User: The target is dUTP diphosphatase from the Terrabacteria group.

Target sequence: MRKFEVIKAYLDQNIQKPKRSSKFSAGYDIESAEDLSIAPGEIKKVPTGLKVLMPNDEVLMIYPRSSLGIKKGLITSNAVGVVDSDYYNNLDNEGHLMIPLYNFSKEVVEIKKGERVAQGIFQKYFLTEDDEATEKRLGGFGSTGQ

Starting minibinder: SLAELARSNPRMRPVAKRLMEVADAYGDDEGPSDDELWEVYAEAAEEQGLDAGDRSLPERSVLLQQAALLVVEIRQ

Computed backbone of the complex, before any changes:
Amino acid sequence: MRKFEVIKAYLDQNIQKPKRSSKFSAGYDIESAEDLSIAPGEIKKVPTGLKVLMPNDEVLMIYPRSSLGIKKGLITSNAVGVVDSDYYNNLDNEGHLMIPLYNFSKEVVEIKKGERVAQGIFQKYFLTEDDEATEKRLGGFGSTGQ
Amino acid sequence: SLAELARSNPRMRPVAKRLMEVADAYGDDEGPSDDELWEVYAEAAEEQGLDAGDRSLPERSVLLQQAALLVVEIRQ
């Protein structure tokens, strides 16, 4: 099963689930859940109000939206985000997807609620033949990718 | 660094200007999709005698981010 869900803190905020921009586009457009300002040189984590459920052999890759860089001087501070399947419903933040944006311009940049700030692509991943990770993790200790 | 590389390649400035102009034509709207920007990037890069690279991720993302860094410099 693969789906985006709204986290509890944002259930009353009318969060729109990500959509693809065209029939053959691979990426799901991810929107900001809030209005926020990013000062020059600042890195700010943009809340999305979303979590993602996916099969254990998949990863969600978070790519920047290039128009933010070109029009507003914003890029993702981690280049490409990696969201592991066990991030979902972790005890620390419920699996909240947050997009870290760096403002490399000289102006304060505004982001509006509903503005598309990233794109997500689901991919399969594979293990080395000598992989040793066999235990399920409990609690909120998940991988990074945000 | 990507910023230093972008500034040191004079053939990239016309590419970055083209992307800036296309994006600015959207006015207050969010701007073009990554697919649309890639088409503009690839055409402009080839006009400058550069290898446009691969439209697939992650190469596309790196190339468009390099151009965005140069756009910020051009806007100054």

All structures and binding changes here come from computer predictions, not laboratory measurements.

The first mutant carries Leu19Tyr and Leu37Arg. Binder Leu19 rests against target Ile70, and Leu37 against target Ser66, Ser67 and Ile70. What happens?

Advisor: The pair is predicted to destabilize the complex greatly, leaving no reliable binding mode. A charged arginine probably suits nonpolar Ile70 poorly, though either substitution could be responsible.

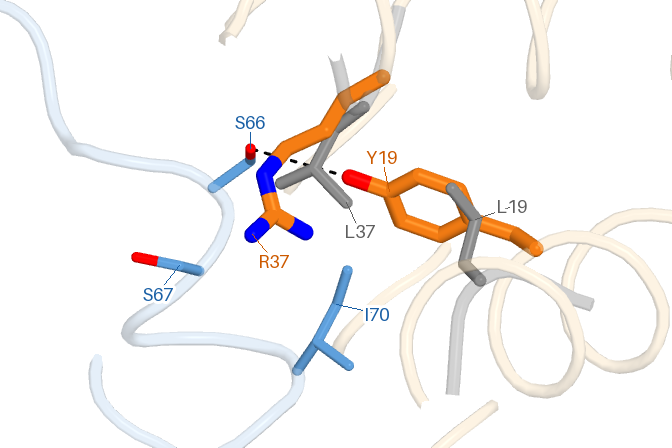
Leu37Arg and Leu19Tyr near target Ser66, Ser67 and Ile70, with old side chains gray, new ones orange and target residues blue. These views use one predicted model apiece and draw its polar contacts as dashes; some don't hold up in repeat predictions, and the text doesn't count them.

User: What about Glu30Asp with Ser61Val? Glu30 hydrogen-bonds to target Arg65 and Arg116 and forms a salt bridge with Arg116, but lies near negative Glu115. Ser61 grazes target Tyr63 and Pro64.

Advisor: Computed binding goes up sharply, making this the best design so far. The shorter Asp30 keeps those bonds without the close charge conflict, and Val61 settles against target Pro64. Reduced repulsion and added nonpolar contact may both help.

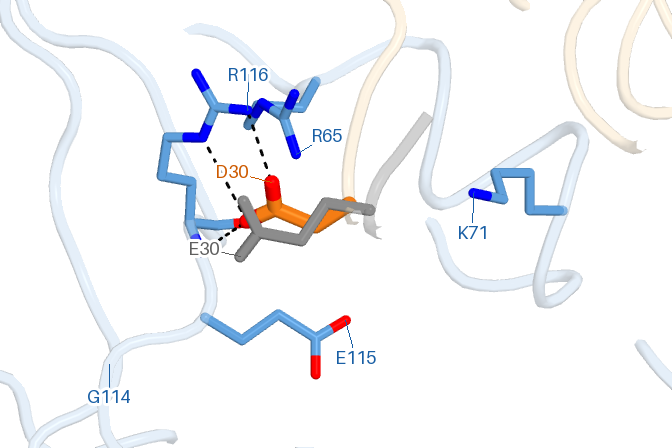
Glu30Asp with target Arg65, Glu115 and Arg116.

User: Next come Ser33Asp, Glu39Ala, Pro58Val and Val71Ile. Ser33 brushes target Arg65, Glu39 has no lasting contact, Pro58 skims target Tyr63, and Val71 meets target Ile70.

Advisor: Together they are predicted to stabilize the complex, and all carry forward in the best design so far. Asp33 forms salt bridges with target Arg65 and Arg116, plausibly outweighing repulsion from target Asp29. The other substitutions leave their contacts unchanged, while binder Gln65 loses target Pro64.

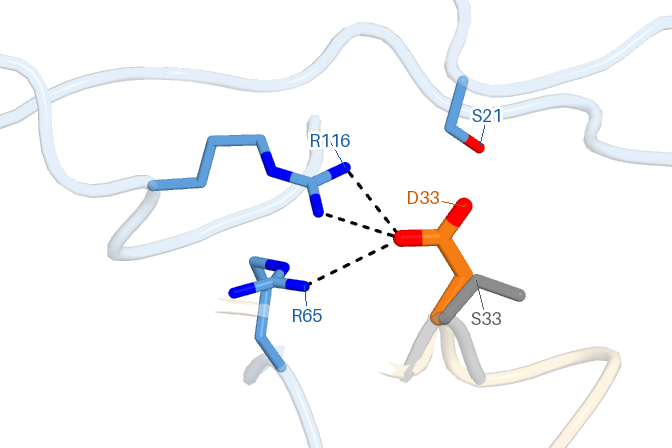
Ser33Asp with target Ser21, Arg65 and Arg116.

User: And Ala23Tyr with Asp33Ser? Ala23 sits against target Lys71, and Asp33 holds those salt bridges.

Advisor: This is computed to be highly unfavorable, with no dependable placement of the binder. Serine gives up the charge, but earlier designs docked with Ser33, so crowding by tyrosine is also a suspect.

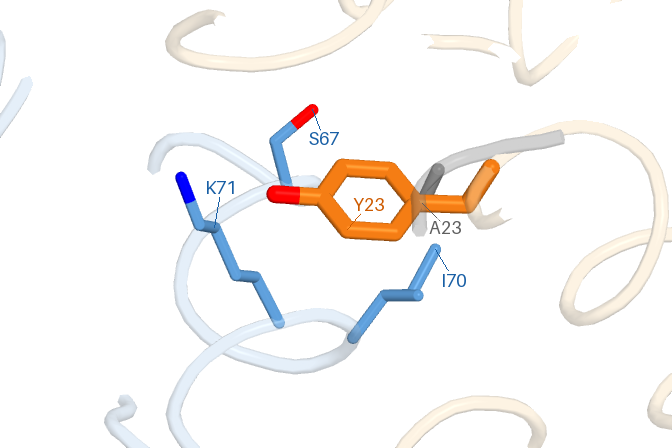
Ala23Tyr with target Ser67, Ile70 and Lys71.

User: How do Gly31Ser and Leu64Arg fare? Gly31's backbone hydrogen-bonds to target Lys71, and Leu64 contacts target Ser66.

Advisor: Computed binding drops steeply, and the docking becomes uncertain. The loop may need glycine's flexibility, or the long, charged arginine may not fit beside Ser66.

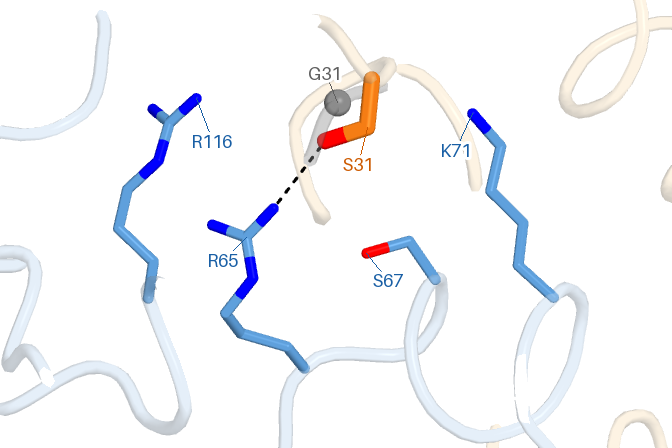
Gly31Ser with target Arg65, Ser67, Lys71 and Arg116.

User: Take Asp33Asn with Arg75Gly. Asp33 pairs with the target arginines, and Arg75 hydrogen-bonds to the backbone of target Ile70.

Advisor: The prediction is strong destabilization. Neutral Asn33 only brushes target Ser21, Arg65 and Arg116, and Gly75 makes no lasting contact. Binder Asp30 gains a salt bridge to Arg65, and Gly31 trades target Lys71 for the arginines, apparently without making up the losses.

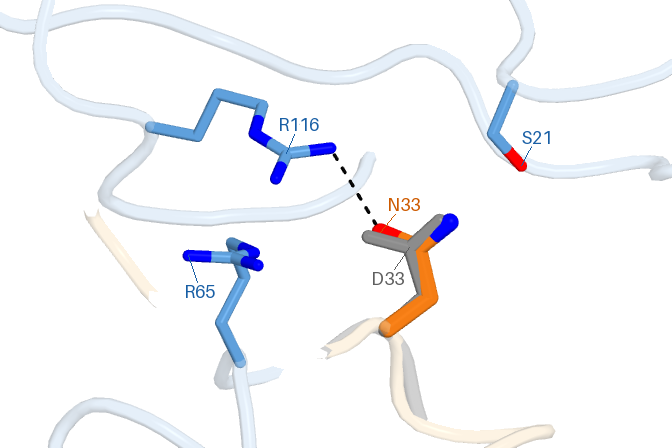
Asp33Asn with target Ser21, Arg65 and Arg116.

User: What of Leu57Phe and Ala68Ser? Leu57 lies against target Tyr63, and Ala68 against target Gly69 and Ile70.

Advisor: Computed binding is essentially unchanged, so neither is kept. Phe57 additionally reaches target Gln119 and Ile121, while Ser68, still small, keeps alanine's contacts. More contact does not guarantee a gain.

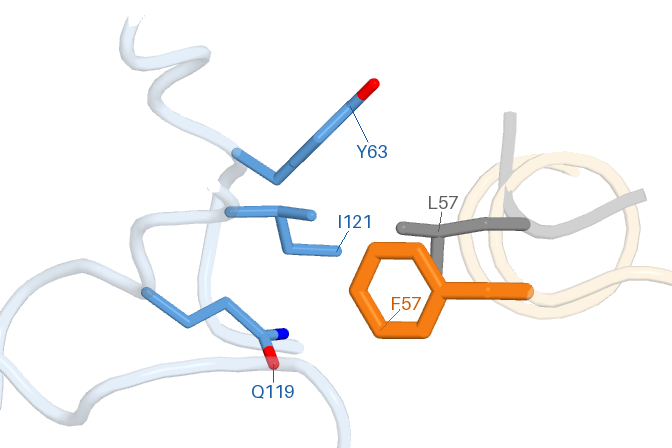
Leu57Phe with target Tyr63, Gln119 and Ile121.

User: Another mutant combines Asp34His and Ala68Arg. Asp34 hydrogen-bonds to target Ser66 and Gln119, and Ala68 adjoins target Gly69 and Ile70.

Advisor: These are predicted to destabilize the complex severely, and no convincing arrangement emerges. Histidine may disrupt the hydrogen bonds, and arginine probably overfills alanine's space.

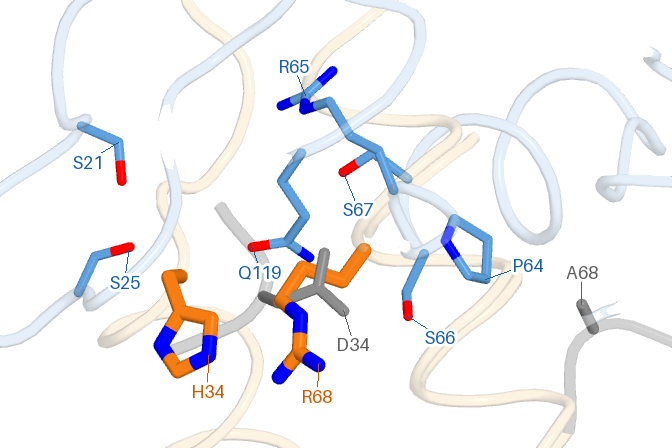
Asp34His and Ala68Arg overlaid on the earlier design's pose, near target Ser66, Ser67 and Gln119.

User: Consider Gly31Asp, Asp33Leu, Asp35His and Ile71Leu. On the target, Gly31 bonds to Lys71, Asp33 to the arginines and Asp35 to Ser25's backbone, while Ile71 touches Ile70.

Advisor: The set is computed to be very unfavorable, and the binder's position is unresolved. Leucine cannot form Asp33's salt bridges, but so many simultaneous changes obscure the cause.

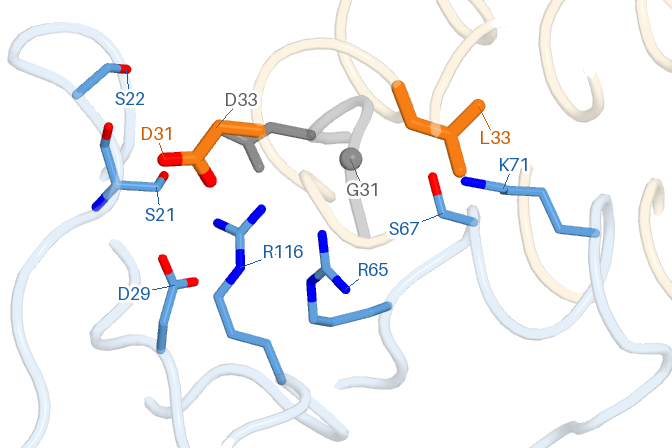
Gly31Asp and Asp33Leu overlaid on the earlier design's pose, near target Asp29, Arg65, Lys71 and Arg116.

User: What about Tyr26Glu, Asp30His, Ala68Asn and Val72Leu? On the target, Tyr26 grazes Lys71, Asp30 engages Arg65, Glu115 and Arg116, Ala68 meets Gly69 and Ile70, and Val72 touches Phe104.

Advisor: Computed binding falls a long way, without a trustworthy docked structure. Losing the negative charge beside Arg116 and enlarging position 68 are both plausible causes.

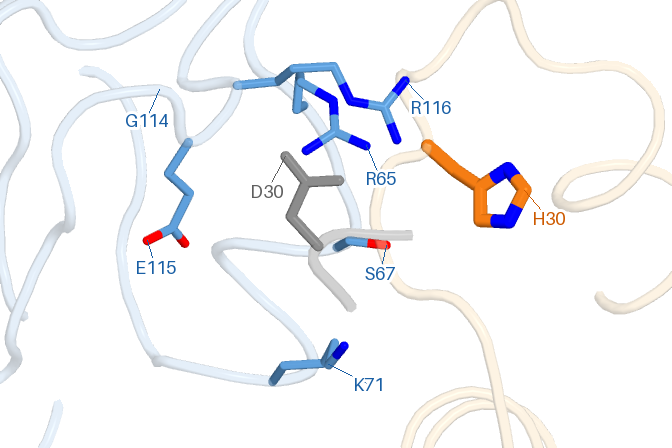
Asp30His overlaid on the earlier design's pose, near target Arg65, Glu115 and Arg116.

User: Suppose Leu19Tyr is paired with Val72Glu. Leu19 contacts target Ile70, and Val72 target Phe104.

Advisor: A large destabilization is predicted. Tyr19 still meets Ile70, and Glu72 touches target Phe104 and Ser105. Binder Asp30 gains a salt bridge to target Arg65 but loses backbone-mediated hydrogen bonds to both arginines. A charge against the aromatic ring may be costly, though Tyr19 could contribute.

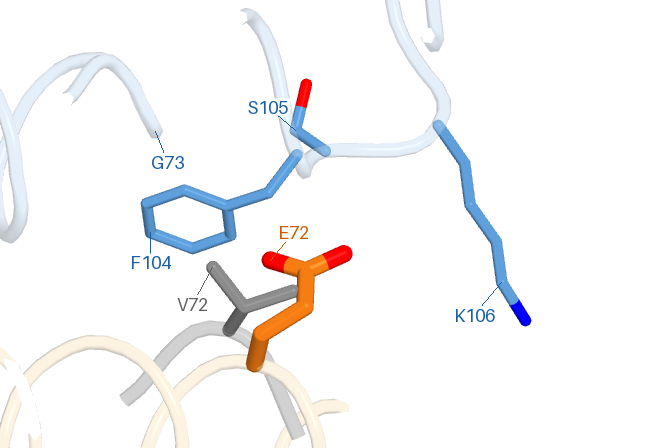
Val72Glu with target Phe104, Ser105 and Lys106.

User: And Asp30Glu with Gln65Asn? Asp30 bonds to target Arg65 and Arg116, and Gln65 rests on target Ile75.

Advisor: This is computed to be unfavorable. Asn65 keeps Ile75, but Glu30 leaves the arginines for a backbone bond to target Lys71, and binder Asp33 loses its bridge to Arg65. Consistent with the earlier Glu30Asp mutant, the shorter acid seems to suit this loop better.

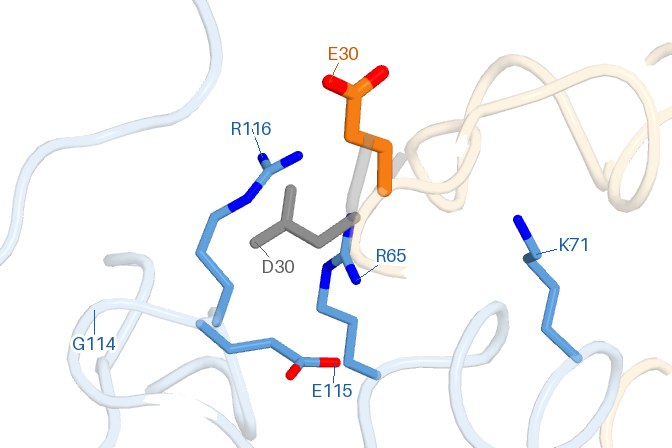
Asp30Glu with target Arg65, Lys71, Glu115 and Arg116.

User: How about Asp34Gln and Leu69Tyr? Asp34 hydrogen-bonds to target Ser66 and Gln119, and Leu69 leans on target Phe104.

Advisor: Computed binding goes down. Gln34 still bonds to Ser66 but loses Gln119, Tyr69 stays on Phe104, and binder Asp30's contacts rearrange. Aspartate's length and charge may be better for linking both partners.

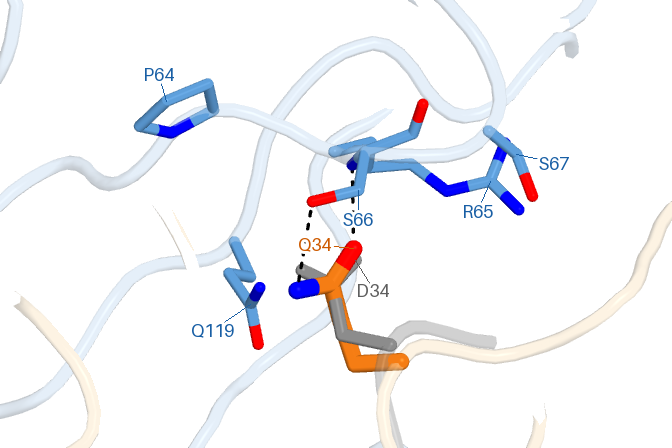
Asp34Gln with target Ser66, Ser67 and Gln119.

User: What follows from Gly27Glu, Pro32Ser, Asp35Tyr and Val72Met? The backbones of Gly27 and Pro32 bond to target Lys71 and Ser67, respectively. Asp35 bonds to target Ser25, and Val72 touches target Phe104.

Advisor: They are predicted to destabilize the complex heavily, leaving its geometry in doubt. Replacing glycine and proline may reshape the loop, although the other substitutions could matter as much.

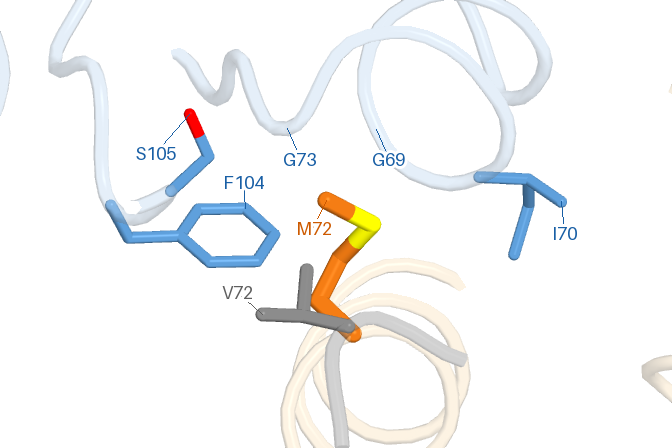
Val72Met with target Ile70, Phe104 and Ser105.

User: And Ala23Trp with Asp34Tyr? Ala23 abuts target Lys71, and Asp34 links target Ser66 and Gln119.

Advisor: The combination is computed to be strongly unfavorable, with no credible fit. Both put large rings where small residues sat, so crowding is likely.

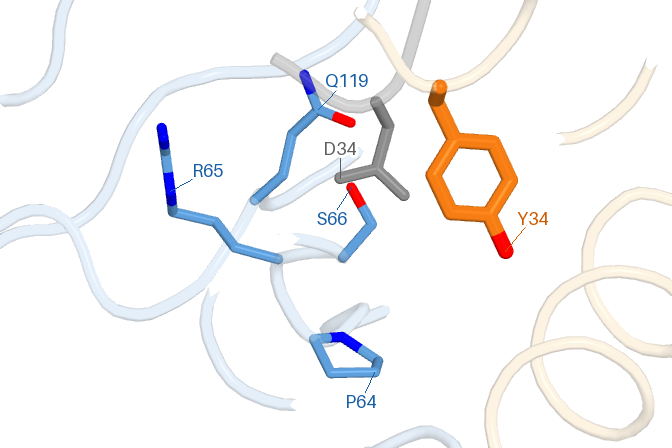
Asp34Tyr with target Arg65, Ser66 and Gln119.

User: What about Gly31Asn with Ile71Leu? Gly31 bonds through its backbone to target Lys71, and Ile71 contacts target Ile70.

Advisor: Computed binding goes down substantially. Asn31 touches target Ser67 and hydrogen-bonds to Lys71, and Leu71 keeps Ile70. However, binder Asp29 loses its bond to Lys71, and Asp30 its bond to target Arg65. A side chain at 31 may distort the loop, though no mutant tests that alone.

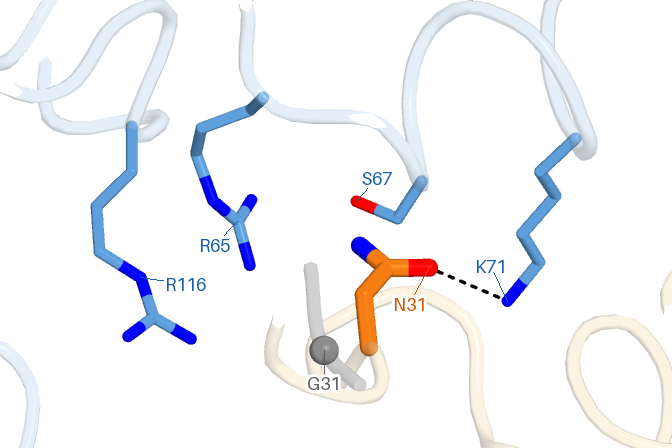
Gly31Asn with target Arg65, Ser67 and Lys71.

User: Which design is best overall, and what does this target want?

Advisor: The best carries Glu30Asp, Ser33Asp, Glu39Ala, Pro58Val, Ser61Val and Val71Ile. Its predicted binding is far better than the starting design's, with a confidently modelled interface.

Final sequence: SLAELARSNPRMRPVAKRLMEVADAYGDDDGPDDDELWAVYAEAAEEQGLDAGDRSLVERVVLLQQAALLIVEIRQ

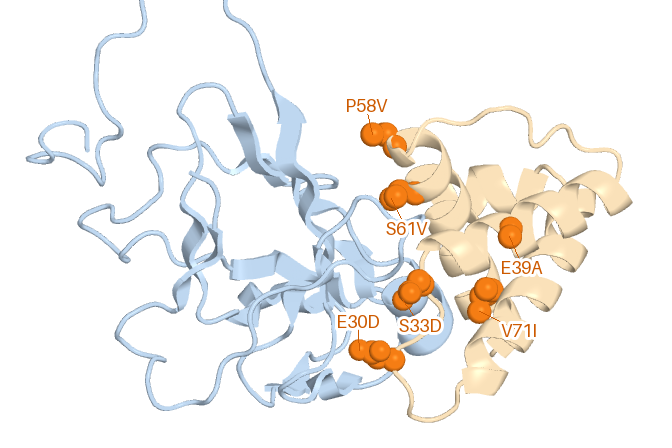
The final complex, with the target pale blue, the binder pale orange and side chains that differ from the start as orange spheres.

The predictions favor short acidic side chains on the binder: Asp30 and Asp33 at the target's Arg65 and Arg116, Asp34 at its Ser66 and Gln119, and Asp35 at its Ser25. They favor keeping Gly27, Gly31 and Pro32, whose backbones bond to target Lys71 and Ser67, and Arg75, which bonds to target Ile70's backbone.

Nonpolar side chains carry much of the rest: binder Leu19, Leu37 and Ile71 around target Ile70, Val61 on target Pro64, and Leu69 and Val72 on target Phe104. Binder positions 23 and 68 appear to need small residues, while 57 seems to tolerate an aromatic ring.

Since every mutant combines substitutions, these preferences are inferences. The predictions argue against bulk at binder positions 23, 34 and 68, a side chain at 31, removing the acids at 30, 33 or 34, and charges at 37, 64 or 72.